# Mutating a nanobody against a DUF1127 protein

The target was the DUF1127 domain-containing protein from Starkeya novella.

Target sequence: MHTPTTIPPLTPRPAPAAERATERRRVDRENATRLARTYDERLQVMAKDVEHILARQDSVTPDDLATLGWTSAEIVEMSPEALNIVRARATRHAH

Starting nanobody, numbered sequentially along the chain: QVQLQESGGGLVQPGGSLRLSCAASGTSSNLFELGWYRQAPGKERELVASIDFTGKTDYAESVEGRFTISRDNVKNTLYLQMNSLKPEDTAMYYCRDLVSRSWGQGTQVTVSS

Predicted starting complex, target first:
Amino acid sequence: MHTPTTIPPLTPRPAPAAERATERRRVDRENATRLARTYDERLQVMAKDVEHILARQDSVTPDDLATLGWTSAEIVEMSPEALNIVRARATRHAH
Amino acid sequence: QVQLQESGGGLVQPGGSLRLSCAASGTSSNLFELGWYRQAPGKERELVASIDFTGKTDYAESVEGRFTISRDNVKNTLYLQMNSLKPEDTAMYYCRDLVSRSWGQGTQVTVSS
């Protein structure tokens, strides 16, 4: 709701500390559920990106994925599993 | 594109130590995963140790506690420190980029009294 460069809106009265902690935990759980559902979709996209890179060069590097727009945190977190997916697919289609 | 060159092999007595090096060229980027393999006469190549770009390592059971893999990302060089060497460690040692099919030429390690 805030506009980044404008005068901030009025500051609401803060809720008691226990209420704020309870609401924060609830919101955090809901966000974690949504992120977990999209993780598998993002993982498949990264695996496909790795396959695409390997189709045109002999190896893939973290910088190759960064050039495609993956963040360092995503590469650290997701690339081990993405590489395993690509390896498993190559084994299933090997002669 | 990626080229790998091993060095540091030689003849050593049982209980001795050697440090192998593998220089990677043909890329300016850190590689996702590098490893050392070895092949003794009449045997299959086996993975000895691997290290990924975050520094996570893995070792074959036969060398754990005796060998240490490491990398220098500035020099783009992979190392294998081999301590407490045994005659059964005698083999040709190869470095490899585990994401590609690139192999080094190998360096001979011979452990003999």

All structures and outcomes here were computed from models of the binding interface, not measured.

## Contacts across the three CDR loops

The first step, T54W in the binder's CDR2, was predicted to diminish binding. The threonine had only grazed target V76, and with tryptophan the nanobody could not be placed reliably on the target. The large indole ring may have needed more room than this spot offered, and the starting design remained the parent.

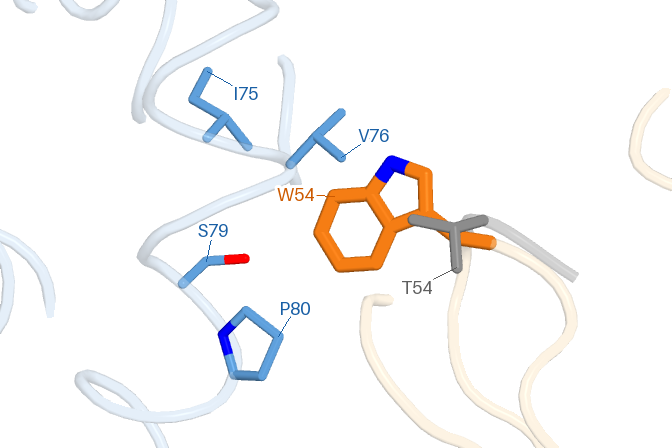
T54W near target I75, V76, S79 and P80, with the old side chain in gray, the new one in orange and target residues in blue. Dashes in these pictures mark polar contacts in a single prediction; the description keeps to bonds found in a majority of the models.

N30F, in CDR1, also had a negative predicted effect. The asparagine had made glancing contact with target T61 and P62, whereas the phenylalanine variant had no dependable binding geometry. A light contact need not mean that there is a cavity to fill, and the ring may simply have been too bulky.

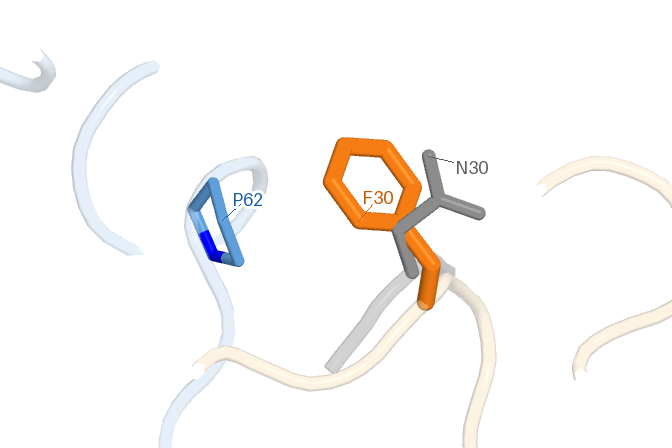
N30F beside target P62.

With D97S in CDR3, the modelled interface deteriorated. The aspartate had formed a hydrogen bond to target S59. Serine is shorter and uncharged, so it might not have reached the same partner, but the variant's placement was too uncertain to tell.

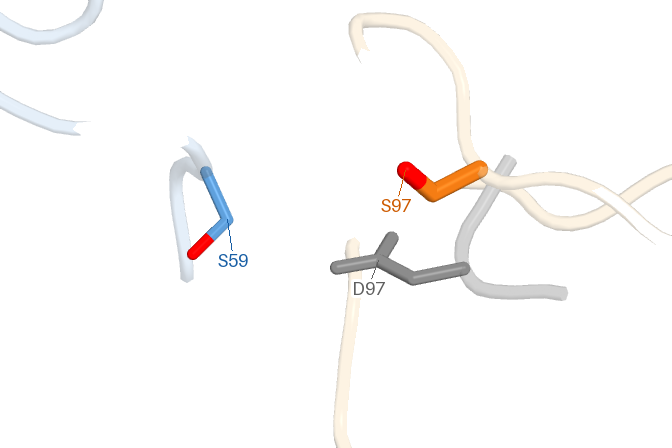
D97S beside target S59.

## The helix around target L83 and the neighbouring surface

D52F, in CDR2, was predicted to boost binding and became the new parent. The aspartate had made no consistent contact, while the phenylalanine lay against S79, P80 and L83 on a target helix. Proline and leucine offer nonpolar surface that an aromatic ring can cover far more comfortably than a carboxylate. That gain apparently outweighed the loss of the hydrogen bond between binder D97 and target S59.

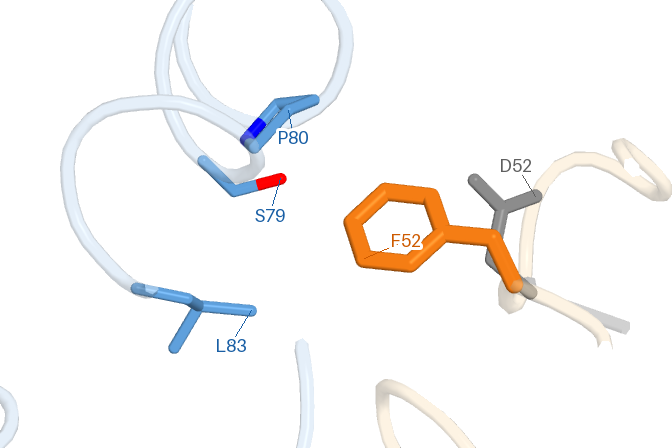
D52F with target S79, P80 and L83.

The next step, L31Y/L98N, was expected to give a much weaker binder. In CDR1, L31 had brushed the target stretch from S59 to P62, and tyrosine kept no regular contact there. In CDR3, position 98 skimmed target R87 both before and after. Binder S29 lost its hydrogen bond to target D63, and new contacts from binder V99 to target L54 and from binder S100 to target S59 did not compensate. Neither mutation was tried alone, so the blame cannot be divided.

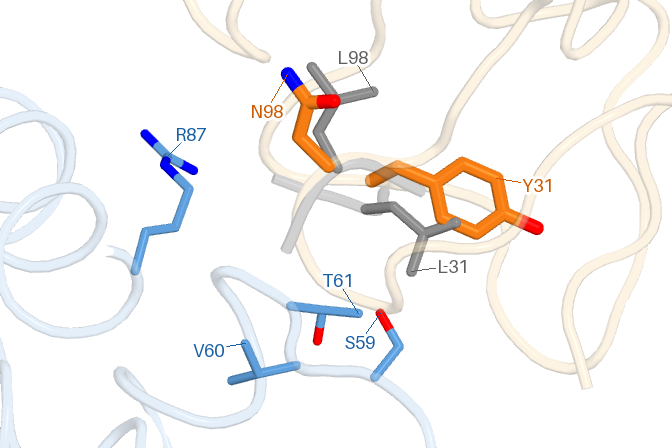
L31Y/L98N with target S59, V60, T61 and R87.

F52A made the modelled interface deteriorate sharply. Trimming the ring to a methyl group removed the contacts with target S79, P80 and L83. Binder S29 also lost its hydrogen bond to target D63, and binder T54 its contact with target V76. This suggests that D52F had helped by supplying a ring, beyond merely removing a charge, and F52 stayed.

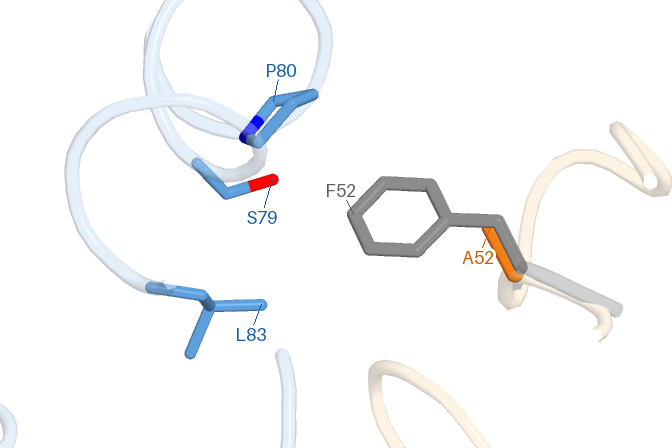
F52A with target S79, P80 and L83.

## Around target P62 and out to T91

The predicted effect of N30A was positive, and the mutation was carried forward. Alanine touched target T61 and P62 just as lightly as asparagine had, so the contacts do not explain the gain. Taken with N30F, the result hints that this CDR1 position suits a small side chain.

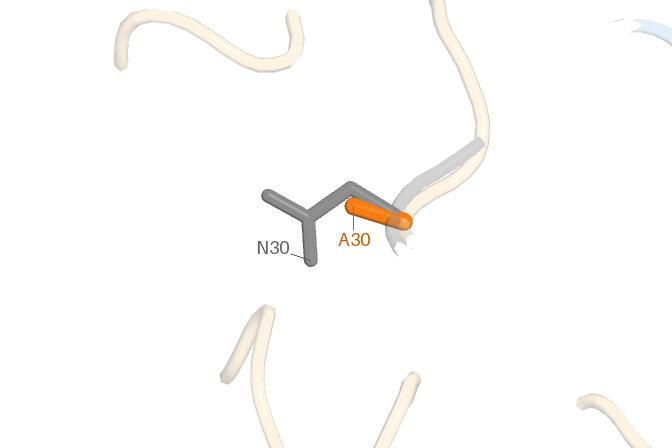
N30A, with no target residue close enough to be drawn.

L31M/F53N was predicted to diminish binding greatly. In the parent, L31 had lightly met target S59 through P62, while F53 in CDR2 rested on target P62, I75 and V76. The double mutant had no well-defined position on the target. Putting a small polar amide against that nonpolar patch is a plausible cause, though the methionine may have contributed.

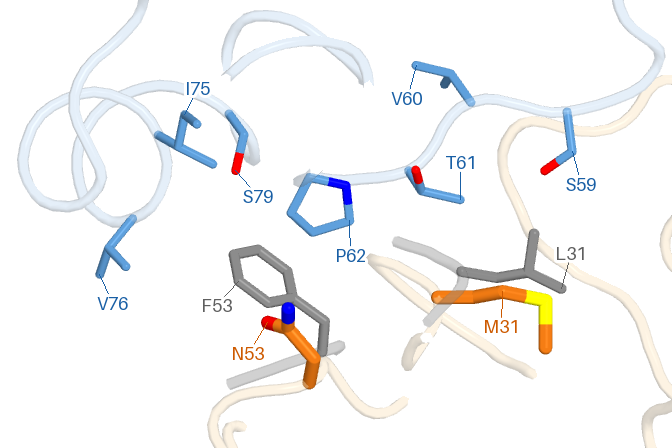
L31M/F53N with target S59 through P62, I75, V76 and S79.

R101V, in CDR3, left the modelled interface about as good as before and was not kept. The arginine had hydrogen-bonded to target T91, and valine made no lasting contact. That bond seems to have been worth little, as is common when polar groups could bond to water instead.

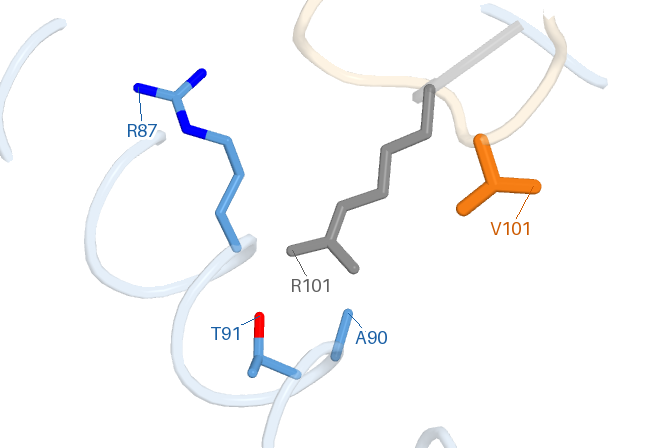
R101V near target R87, A90 and T91.

## The nonpolar surface around target I75

On its own, F53Q had a strongly negative predicted effect. Where phenylalanine had covered target P62, I75 and V76, glutamine left the nanobody without a reliable fit. Those target side chains offer an amide no hydrogen-bonding partners, which supports the idea that a polar residue at 53 had also hurt the earlier double mutant.

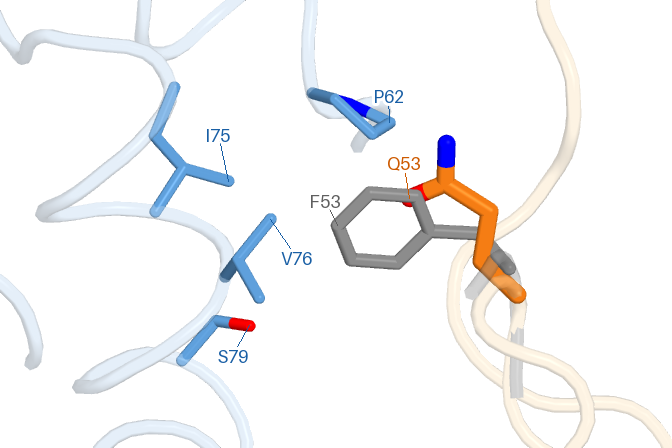
F53Q with target P62, I75, V76 and S79.

The F53L variant was likewise expected to be a far weaker binder. Leucine preserved the nonpolar character facing target P62, I75 and V76, yet no convincing complex emerged. Hydrophobicity alone was apparently insufficient, and the reach and flat face of phenylalanine probably mattered too.

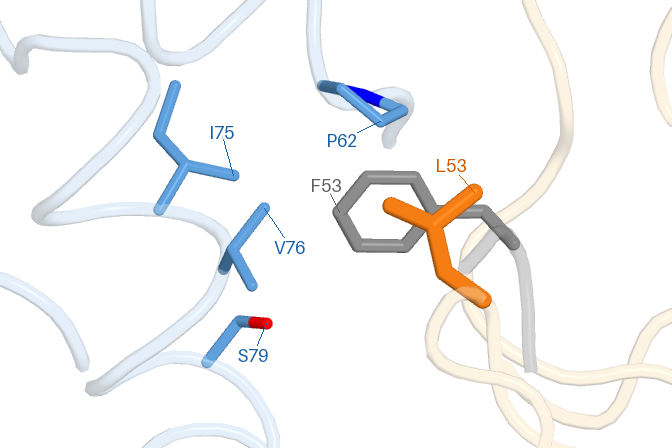
F53L with target P62, I75, V76 and S79.

With F32W in CDR1, the modelled interface deteriorated severely. F32 had sat at the heart of the site, among target V60, T61, P62, L65, I75, S79 and L83. The tryptophan variant could not be positioned with any certainty. In such close surroundings, a larger ring system may have pushed the two proteins apart.

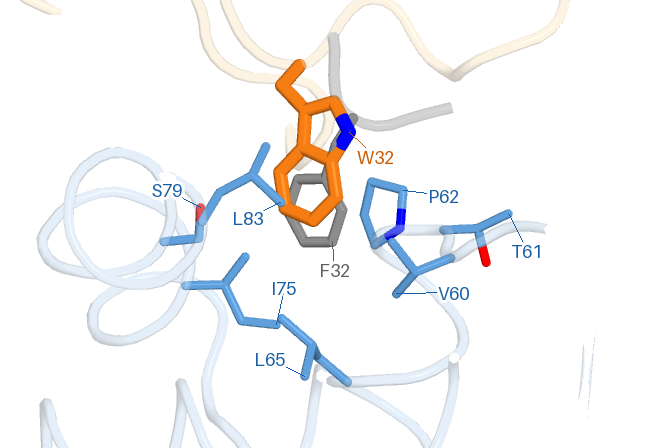
F32W among target V60, T61, P62, L65, I75, S79 and L83.

## The periphery and the aromatic centre

K56T/R101G improved the modelled interface, and both mutations passed into the parent. Position 56 in CDR2 had no persistent target contact as either lysine or threonine, and glycine at 101 gave up the hydrogen bond to target T91. The contacts therefore offer no explanation. Removing two positive charges or altering loop flexibility might have helped, but neither mutation can be credited alone.

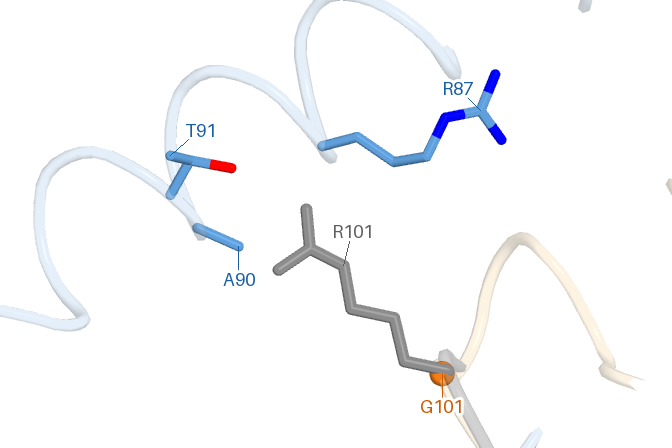
R101G near target R87, A90 and T91.

F32S/F53Y was predicted to diminish binding by a wide margin. The two phenylalanines had together covered much of the site, both meeting target P62 and I75, and the variant had no trustworthy binding arrangement. Serine removed the central ring, while tyrosine added a hydroxyl near nonpolar surface. The first looks the more drastic change, but F53Y was never tested separately.

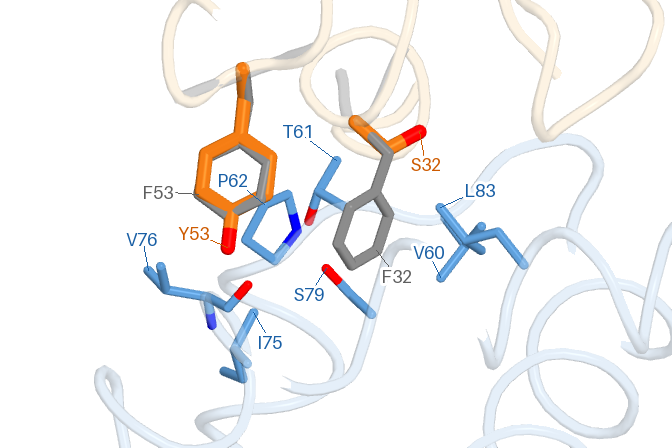
F32S/F53Y laid onto the earlier design's pose, with target V60, T61, P62, I75, V76, S79 and L83.

For T54I, the predicted effect was negative. Threonine and isoleucine both sat against target V76, so the added hydrocarbon found no new partner, and the contacts leave the decline unexplained. Together with T54W, it suggests that a small, partly polar residue suits this position better than a larger hydrophobic one.

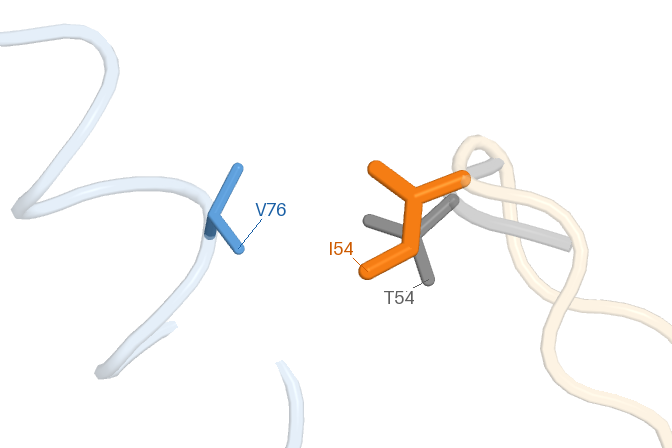
T54I beside target V76.

## Along the target's D58 to D63 stretch and beyond

S28G, in CDR1, made no appreciable difference to predicted binding, so the parent kept its serine. Neither residue engaged the target consistently. Next door, binder S29 traded its packing against target T61 for a hydrogen bond, and farther away binder V99 picked up a contact with target L54, without net benefit.

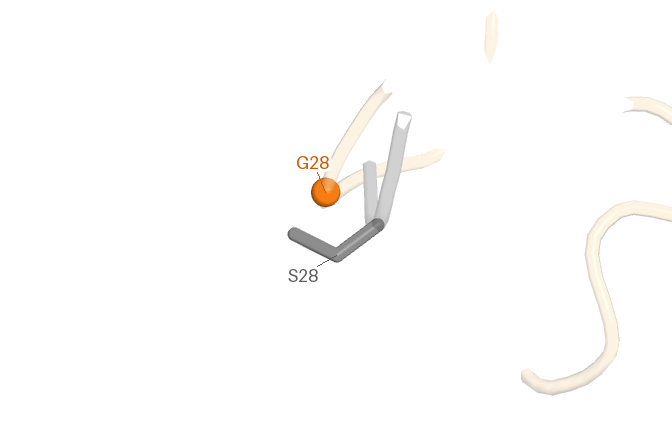
S28G, with no target residue near enough to be shown.

S29T/V99R was expected to produce a much weaker binder. S29 had lain against target T61 and D63 and hydrogen-bonded to the latter, while V99 in CDR3 had nestled against target V60 and L83. With both changed, the nanobody's placement became unreliable. A long, charged arginine seems a poor match for those nonpolar residues, although the extra methyl group at 29 could also have interfered.

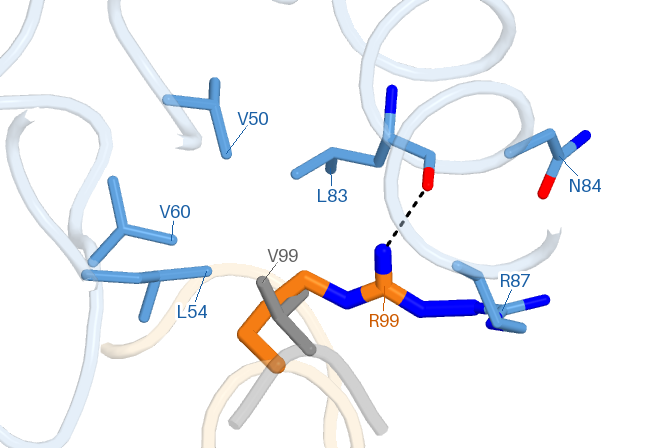
V99R with target V50, L54, V60, L83, N84 and R87.

The modelled interface deteriorated greatly with T54W/S100K. Binder T54 had leaned on target V76, and binder S100 had only skirted target L54, D58 and S59. The variant found no clear way to sit on the target. Tryptophan at 54 had already been unfavorable alone in the starting design, making it a likely contributor, while the lysine's share remained unknown.

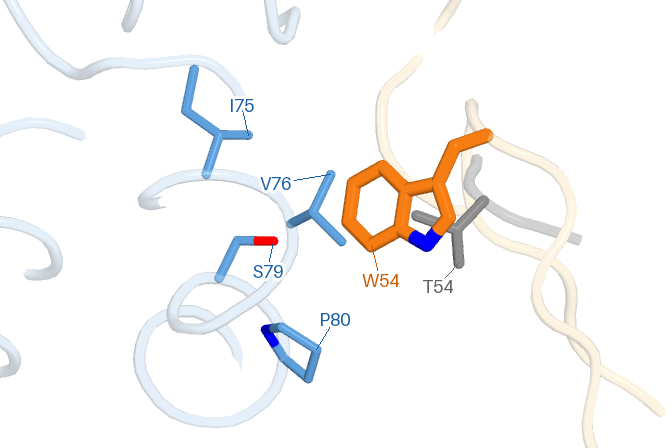
T54W near target I75, V76, S79 and P80.

F32L had a large negative predicted effect. Leucine kept the contacts with target V60, T61, P62 and L83 and added a hydrogen bond between its backbone and that of V60. However, it no longer reached target L65, I75 or S79. With tryptophan seemingly too large and leucine too short, phenylalanine appeared to match this pocket closely.

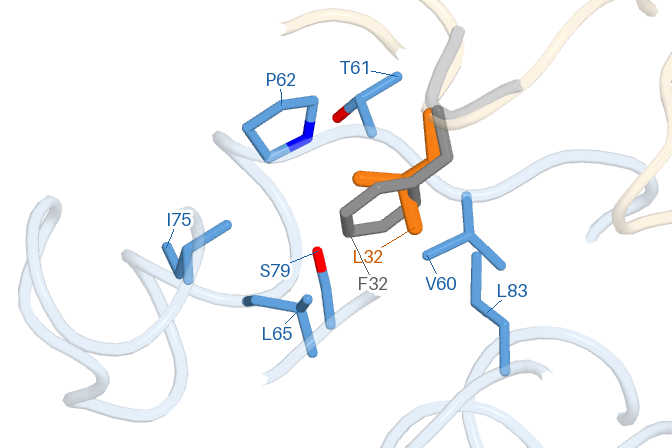
F32L among target V60, T61, P62, L65, I75, S79 and L83.

## The whole interface

The best design carried N30A/D52F/K56T/R101G. It was expected to be a far stronger binder than the starting nanobody, and its interface was modelled with confidence.

Final sequence: QVQLQESGGGLVQPGGSLRLSCAASGTSSALFELGWYRQAPGKERELVASIFFTGTTDYAESVEGRFTISRDNVKNTLYLQMNSLKPEDTAMYYCRDLVSGSWGQGTQVTVSS

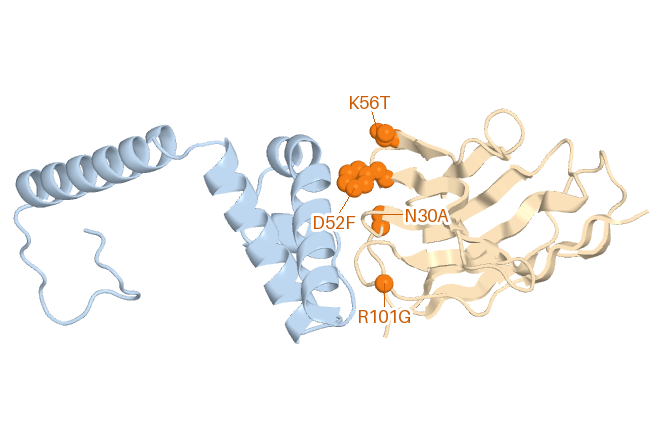
The whole final complex, with the target in pale blue, the binder in pale orange and the side chains that differ from the start as orange spheres.

Against this target, the predictions favor an interface built on three binder phenylalanines. F32 fills the pocket bounded by target V60, P62, L65, I75 and L83. F53 covers target P62, I75 and V76, and F52 extends the nonpolar contact over target P80 and L83. Even conservative replacements at 32 and 53 were very costly in the models, as was shrinking 52 to alanine.

Around those rings, the favored design holds a compact, nonpolar V99 against target V60 and L83. Binder S29 hydrogen-bonds to target D63, while target R87 receives a salt bridge from binder E33 and a backbone hydrogen bond from binder L98. These supporting residues were not mutated individually, so their importance is less certain. The hydrogen bonds from binder D97 to target S59 and from binder R101 to target T91 appeared dispensable, although replacing D97 with serine was unfavorable.

At the edges, the predictions favor modest side chains: alanine at binder position 30, threonine at 54, and T56 with G101 as a pair. They argue against adding bulk at 30 or 54, against polar amides at 53 and, more tentatively, against a charge at 99. Above all, they favor leaving the size and shape of the three central rings intact.